A helical minibinder against a bacterial bAvd-like domain

The surface that the binder covers on this bacterial bAvd-like domain-containing protein is built from helices. Acidic and basic side chains are scattered across it, mixed with tyrosines, aliphatic residues and glycines that leave the backbone exposed.

Target sequence: MKKQELPIIQKTYDLIKWYVPILNRLPRHHRFQLGDRMVSELYGLLESLIAVRYQQQKVPQLKALNVRLDLLRYQTRLLLDFELVSIDRYRYASEQINGVGIDLGGWLKQQLTLGS

Starting binder: DFFELLRSIRRSDYRFQLRLFERAMRRERDSGSDGPGAESILRSYRRALREYFESQQEVLDLEEEEYRRERRA

Modelled complex:
Amino acid sequence: MKKQELPIIQKTYDLIKWYVPILNRLPRHHRFQLGDRMVSELYGLLESLIAVRYQQQKVPQLKALNVRLDLLRYQTRLLLDFELVSIDRYRYASEQINGVGIDLGGWLKQQLTLGS
Amino acid sequence: DFFELLRSIRRSDYRFQLRLFERAMRRERDSGSDGPGAESILRSYRRALREYFESQQEVLDLEEEEYRRERRA
């Protein structure tokens, strides 16, 4: 049976493809303080999601990833507040992040119900 | 109670995000014209944000059930 890429991994990969170029083009002073942090978070998110597949105990990592998504949402909010992205880009980023969050919640829910 | 605190934090975050987005939309409207497309965008975002919030509340309820079950064992 062929394994399909998990939707959450595909969503995160696609978010990175869209978001990282925008972050790399921020004005220099914002790039070093906020942009680089956000790029690190985005790559770390993908790496952690891939790694969760190989963990025996998935729940602790999935919970931690929810917190990291909250961080990414606040960082995205800062981009808007600093007028570094348009409202349309903010909307799109928020929708993609929340979509990843829904899938993450579903995965965590699946793991929590298996413990009954 | 720890789980009630988490629920409160997540609800506060949801409300904050909604207010922030609505402020940004007012700023965009004041600086230019927003047509039917802008209203549709706002509706879509509000729906997505609510779906996310409700998903997180459900997950938290399941985490609480797991915690209470384990404490009885």

All structures and outcomes here are predictions from a modelled interface, not measurements. The starting binder has no reliable placement on the target. Each round mutates the parent sequence, the best binder so far, and is compared with it.

Round 1 changes Ala48 to Asn in the binder's second helix, and the design ranks far higher. A confident complex appears, with Asn48 lying against target Glu95 and Asn98 and hydrogen bonding to the latter. An amide offers polar pairing that a methyl group cannot, which may anchor the helix. This becomes the parent sequence.

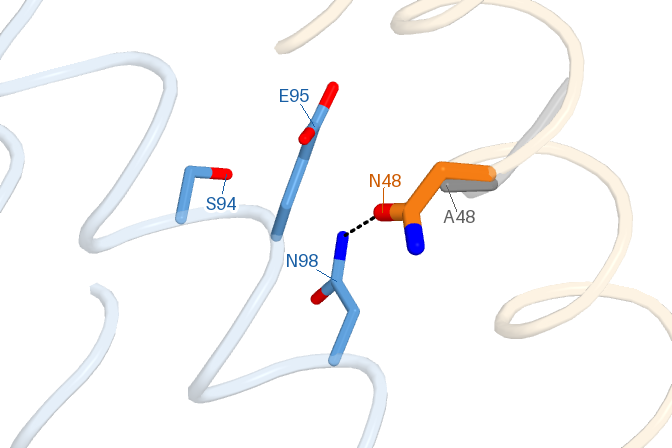
Ala48 to Asn near target Ser94, Glu95 and Asn98, with the old side chain gray, the new one orange and target residues blue. Here and below, any dashes link polar atoms that lie close in one sampled model; only those that persist from model to model count as bonds in the text.

Round 2 changes Glu63 to Leu in the second helix. Predicted binding is weaker, and the mutation is dropped. Leucine keeps the contact with target Lys63 and adds Leu112, but binder Gln17 leaves target Arg77. An acid may simply be the better neighbour for that lysine.

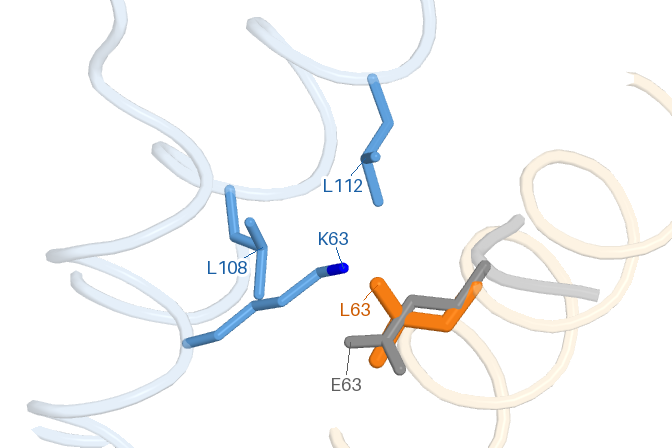
Glu63 to Leu beside target Lys63, Leu108 and Leu112.

Round 3 combines Gln17 to Met in the first helix with Leu62 to Pro in the second. The variant ranks far lower and is discarded. Gln17 rests on target Arg73 and Arg77 in the parent sequence, and Leu62 on Lys109, Leu112 and Thr113; the variant has no dependable pose. Proline could disrupt the helix, though the two effects cannot be separated.

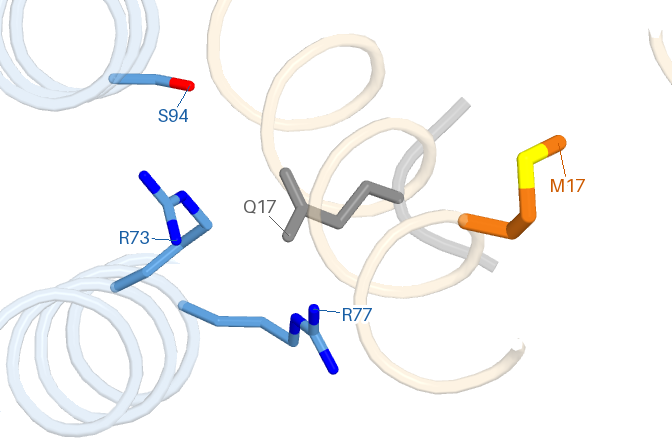
Gln17 to Met, laid onto the earlier pose, near target Arg73, Arg77 and Ser94.

Round 4 pairs Gln17 to His with Asn48 to His, giving a much poorer predicted binder that is not kept. The model can no longer place it with confidence. Rigid rings may fit badly where amides meet target Arg73 and Arg77, or Glu95 and Asn98, but either mutation could be responsible.

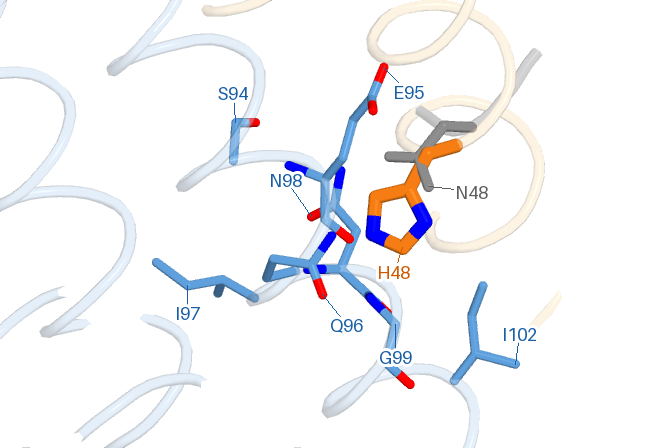
Asn48 to His, laid onto the earlier pose, near target Glu95, Asn98 and Ile102.

In round 5, Leu62 to Asn makes predicted binding much weaker, so leucine stays. Asparagine only grazes target Lys109 and Leu112 and misses Thr113, while binder Val59 loses Lys109. This patch seems to need a nonpolar side chain on an intact helix, which would also fit the proline result.

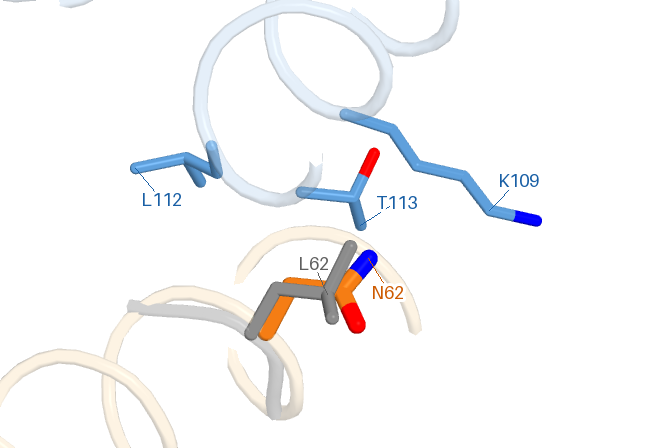
Leu62 to Asn beside target Lys109, Leu112 and Thr113.

Round 6 brings Phe21 to Leu in the first helix and Glu51 to Ala in the second. The rank is about the same, and neither is retained. Leu21 gives up the ring's contacts with target Ile87, Tyr90 and Arg91, while position 51 still just brushes Ile102. New packing elsewhere, including binder Leu20 on target Tyr90, may compensate.

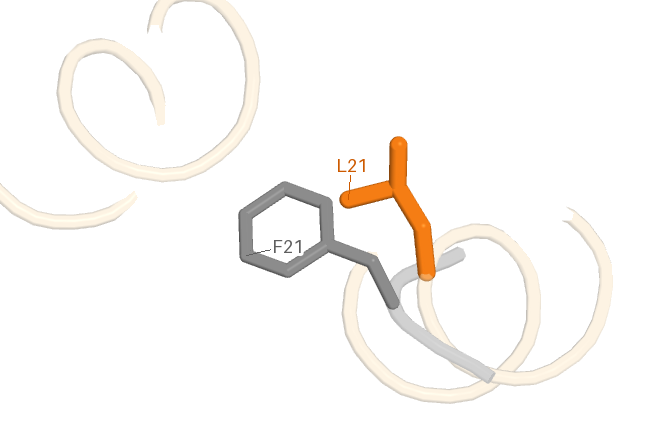
Phe21 to Leu, with the old binder laid onto the new pose and no target residue close enough to draw.

Round 7 changes Glu51 to Arg, with little effect on predicted binding, and the parent sequence stands. Both side chains skim target Ile102, although the salt bridge from binder Glu66 to target Lys63 disappears. Tolerance of a charge reversal suggests that position 51 is peripheral.

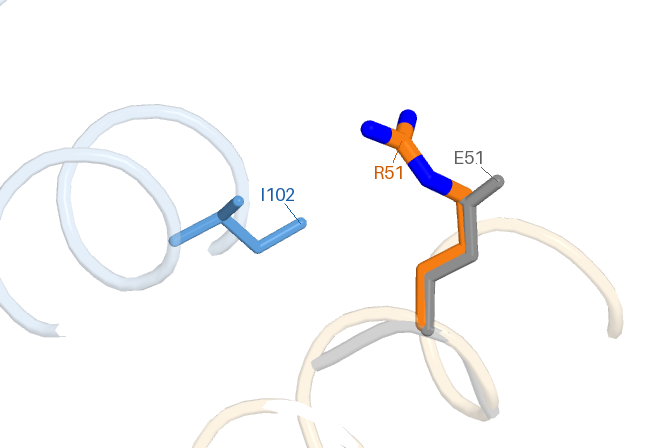
Glu51 to Arg beside target Ile102.

In round 8, Ser55 to Ala in the second helix ranks far lower and is rejected. Serine touches target Ile102, Gly105 and Lys109 only lightly, yet without its hydroxyl no convincing complex forms. Such faint contacts do not explain the loss.

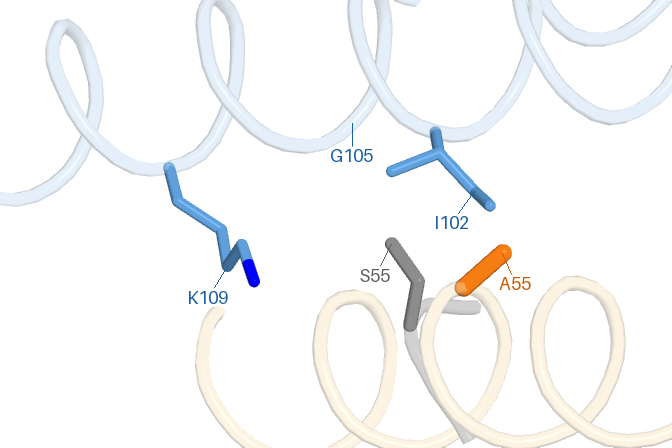
Ser55 to Ala, laid onto the earlier pose, near target Ile102, Gly105 and Lys109.

Round 9 makes two mutations in the second helix, Tyr45 to Phe and Tyr52 to Leu. Predicted binding is stronger, and both enter the parent sequence. Position 45 trades a hydrogen bond and packing with target Tyr90 for packing on Arg91, Ser94 and Glu95. Leu52 loses the tyrosine's hydrogen bond to target Arg73 but still covers Asn98, Gly101 and Ile102. The first helix also resettles: Gln17 bonds to target Asn98, and Asp13 leaves the like-charged target Asp70, at the cost of its bonds to Tyr74 and Arg77. Smaller side chains may permit a better overall fit, though neither mutation is tested alone.

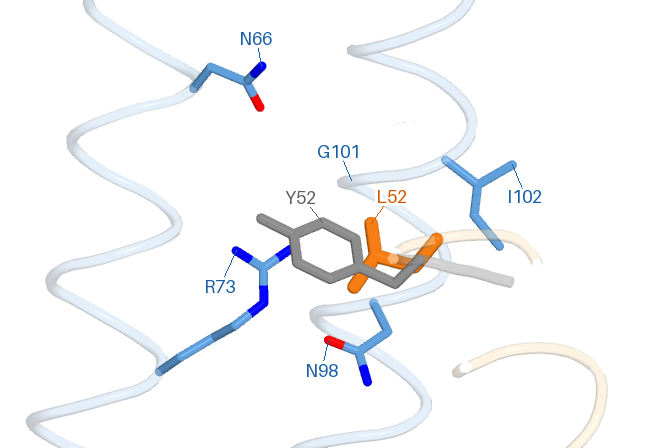
Tyr52 to Leu among target Arg73, Asn98, Gly101 and Ile102.

Round 10 changes Glu66 to Tyr in the second helix. The result is a much poorer predicted binder and is set aside. Glutamate forms a salt bridge with target Lys63, which a neutral ring cannot replace, and the pose becomes uncertain. Bulk may matter too, since that bridge lapses in round 7 with little penalty.

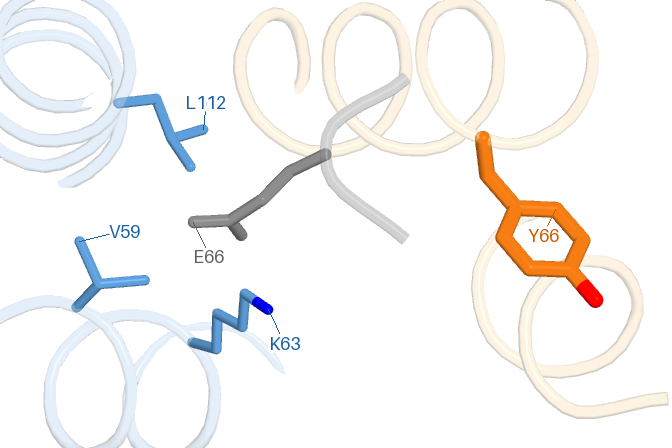
Glu66 to Tyr, laid onto the earlier pose, near target Val59, Lys63 and Leu112.

With Leu49 to Phe in the second helix, round 11 ranks far lower, and the parent sequence is unchanged. Leucine hardly reaches target Asn98, whereas the ring presses on both Ser94 and Asn98. Meanwhile binder Arg10, Phe16 and Gln17 lose their contacts with target Asp70, Tyr90 and Asn98, respectively. The added bulk plausibly displaces the first helix.

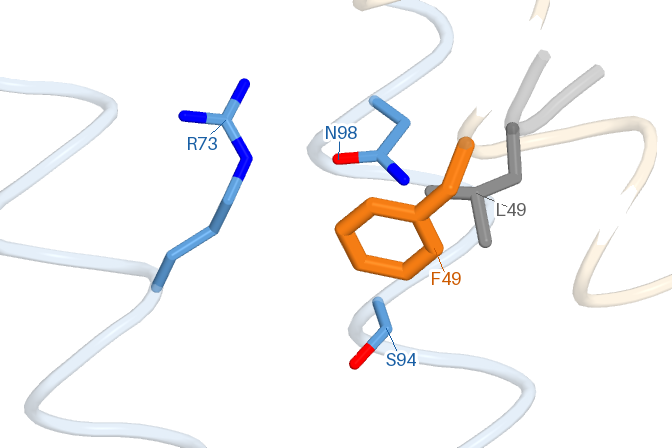
Leu49 to Phe near target Arg73, Ser94 and Asn98.

Round 12 changes Arg10 to Glu in the first helix; predicted binding is far weaker, and arginine is kept. It lies against target Asp70 and forms a salt bridge there. Glutamate would turn that attraction into repulsion, a likely reason the variant finds no reliable placement.

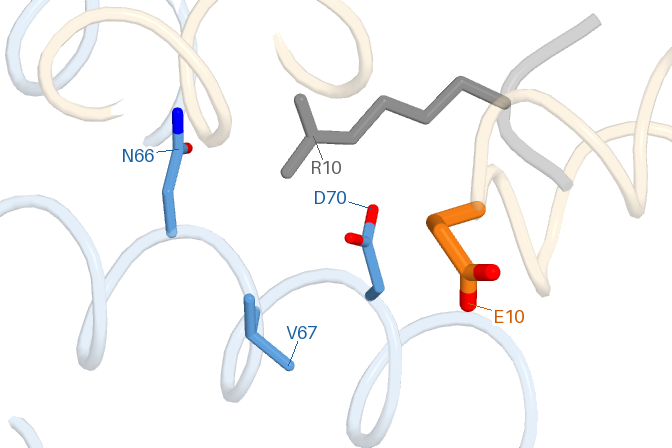
Arg10 to Glu, laid onto the earlier pose, near target Asn66, Val67 and Asp70.

In round 13, Glu51 to Asp leaves the rank essentially level and is not adopted. Glutamate now packs on target Ile102, and the shorter acid only brushes it. As with alanine and arginine, this contact appears to matter little.

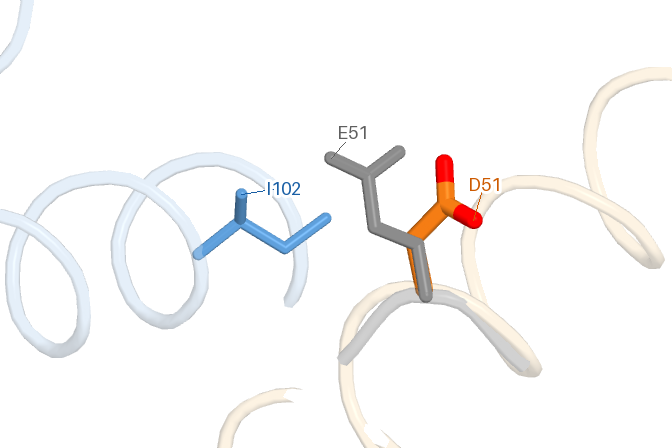
Glu51 to Asp beside target Ile102.

Round 14 changes Leu49 to Ile, giving a better predicted binder and a new parent sequence. Isoleucine makes the same marginal contact with target Asn98. Next door, however, binder Asn48 now hydrogen bonds to target Asn98 and the backbone of Glu95, while binder Phe21 leaves target Arg91. The benefit seems indirect: a compact branched residue may seat its neighbour well where phenylalanine crowds the site.

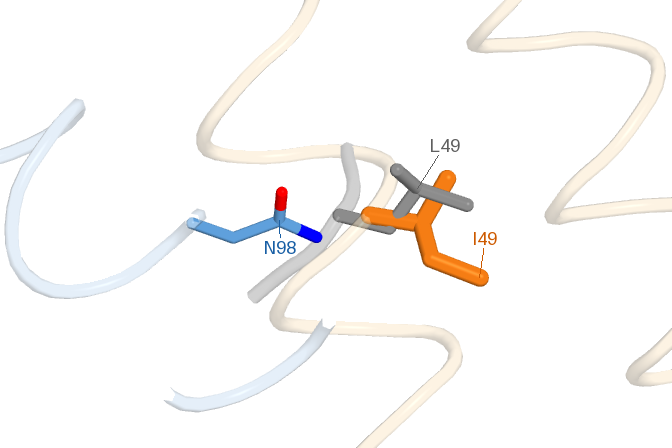
Leu49 to Ile beside target Asn98.

Round 15 combines Leu20 to Val and Ala24 to Leu in the first helix. The pair ranks higher and is carried forward. Valine gives up target Leu80 but holds Ile87 and Tyr90, and Leu24 reaches Ile87 and Arg91 where alanine has no lasting contact. Binder Phe16 gains target Asp81 and binder Arg27 forms a salt bridge with target Asp88, although binder Arg19 nears the like-charged target Arg77. Moving nonpolar bulk one turn along the helix may suit this patch, with the credit belonging to the pair.

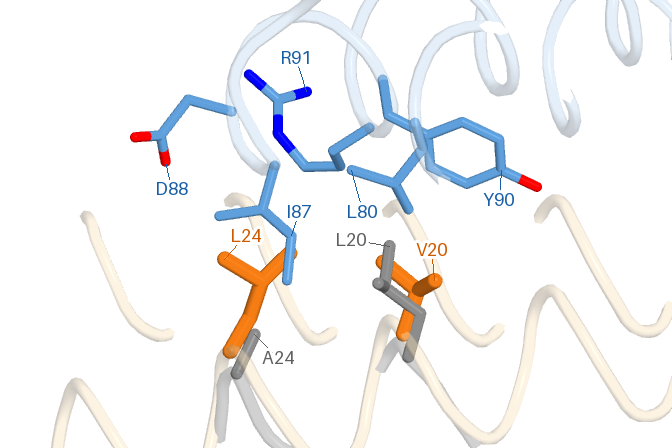
Leu20 to Val and Ala24 to Leu near target Leu80, Ile87, Tyr90 and Arg91.

Round 16 introduces Asp13 to Asn and Phe45 to Tyr. Predicted binding is about unchanged, and neither is taken up. Asn13 rests on target Arg73 as aspartate does, while Tyr45 keeps target Arg91 and Glu95 and hydrogen bonds to Ser94. Either ring appears acceptable at position 45.

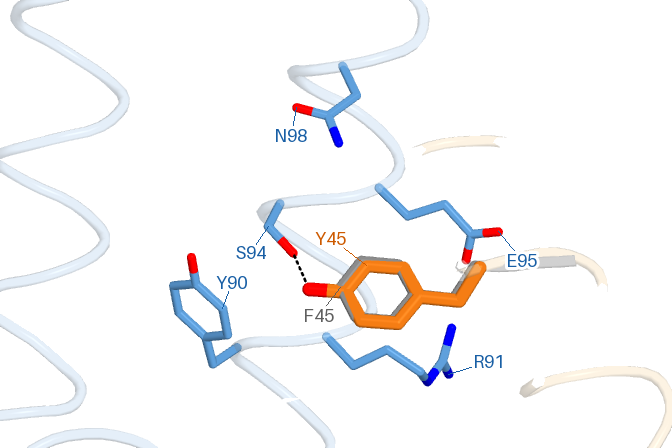
Phe45 to Tyr beside target Arg91, Ser94 and Glu95.

Round 17 repeats Arg10 to Glu on the updated parent sequence. It again ranks far lower and is discarded. This time the complex can be modelled, and Glu10 sits close to target Asp70, acid against acid in place of a salt bridge. Binder Asn48 also loses its bond to the target Glu95 backbone, and binder Glu58 leaves target Lys109.

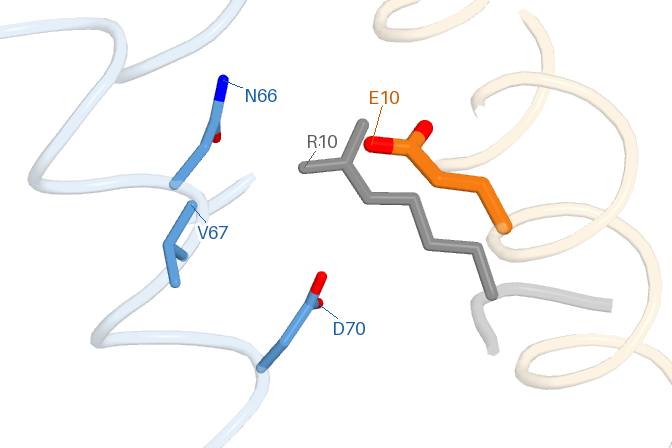
Arg10 to Glu near target Asn66, Val67 and Asp70.

The best design is the one from round 15, which ranks far above the start and has a confident predicted interface. It carries Val20, Leu24, Phe45, Asn48, Ile49 and Leu52.

Final binder: DFFELLRSIRRSDYRFQLRVFERLMRRERDSGSDGPGAESILRSFRRNIRELFESQQEVLDLEEEEYRRERRA

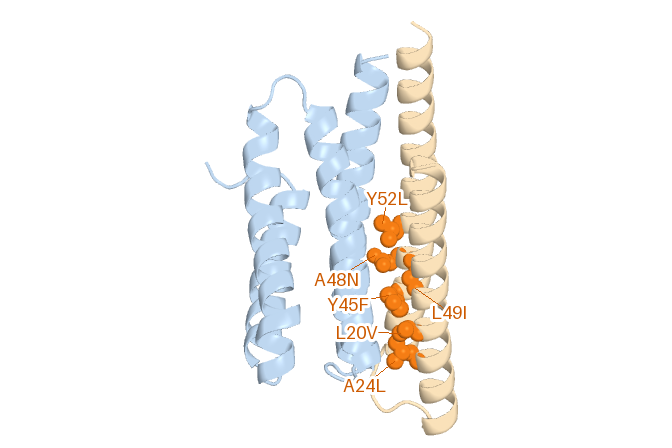
The final complex, with the target pale blue, the binder pale orange and side chains that differ from the start as orange spheres.

For this target, the predictions favor an amide at binder position 48 to meet target Glu95 and Asn98, arginine at 10 opposite target Asp70, and glutamates at 63 and 66 near target Lys63. They favor nonpolar packing between these polar anchors: Val20 with Leu24 over target Ile87, a ring at 45 against target Arg91, Leu52 over target Gly101 and Ile102, and Leu62 by target Lys109. Position 49 does best with isoleucine, Ser55 is worth preserving, and position 51 tolerates varied size and charge. The changes to avoid are an acid at 10, a ring at 49 or 66, and asparagine or, probably, proline at 62.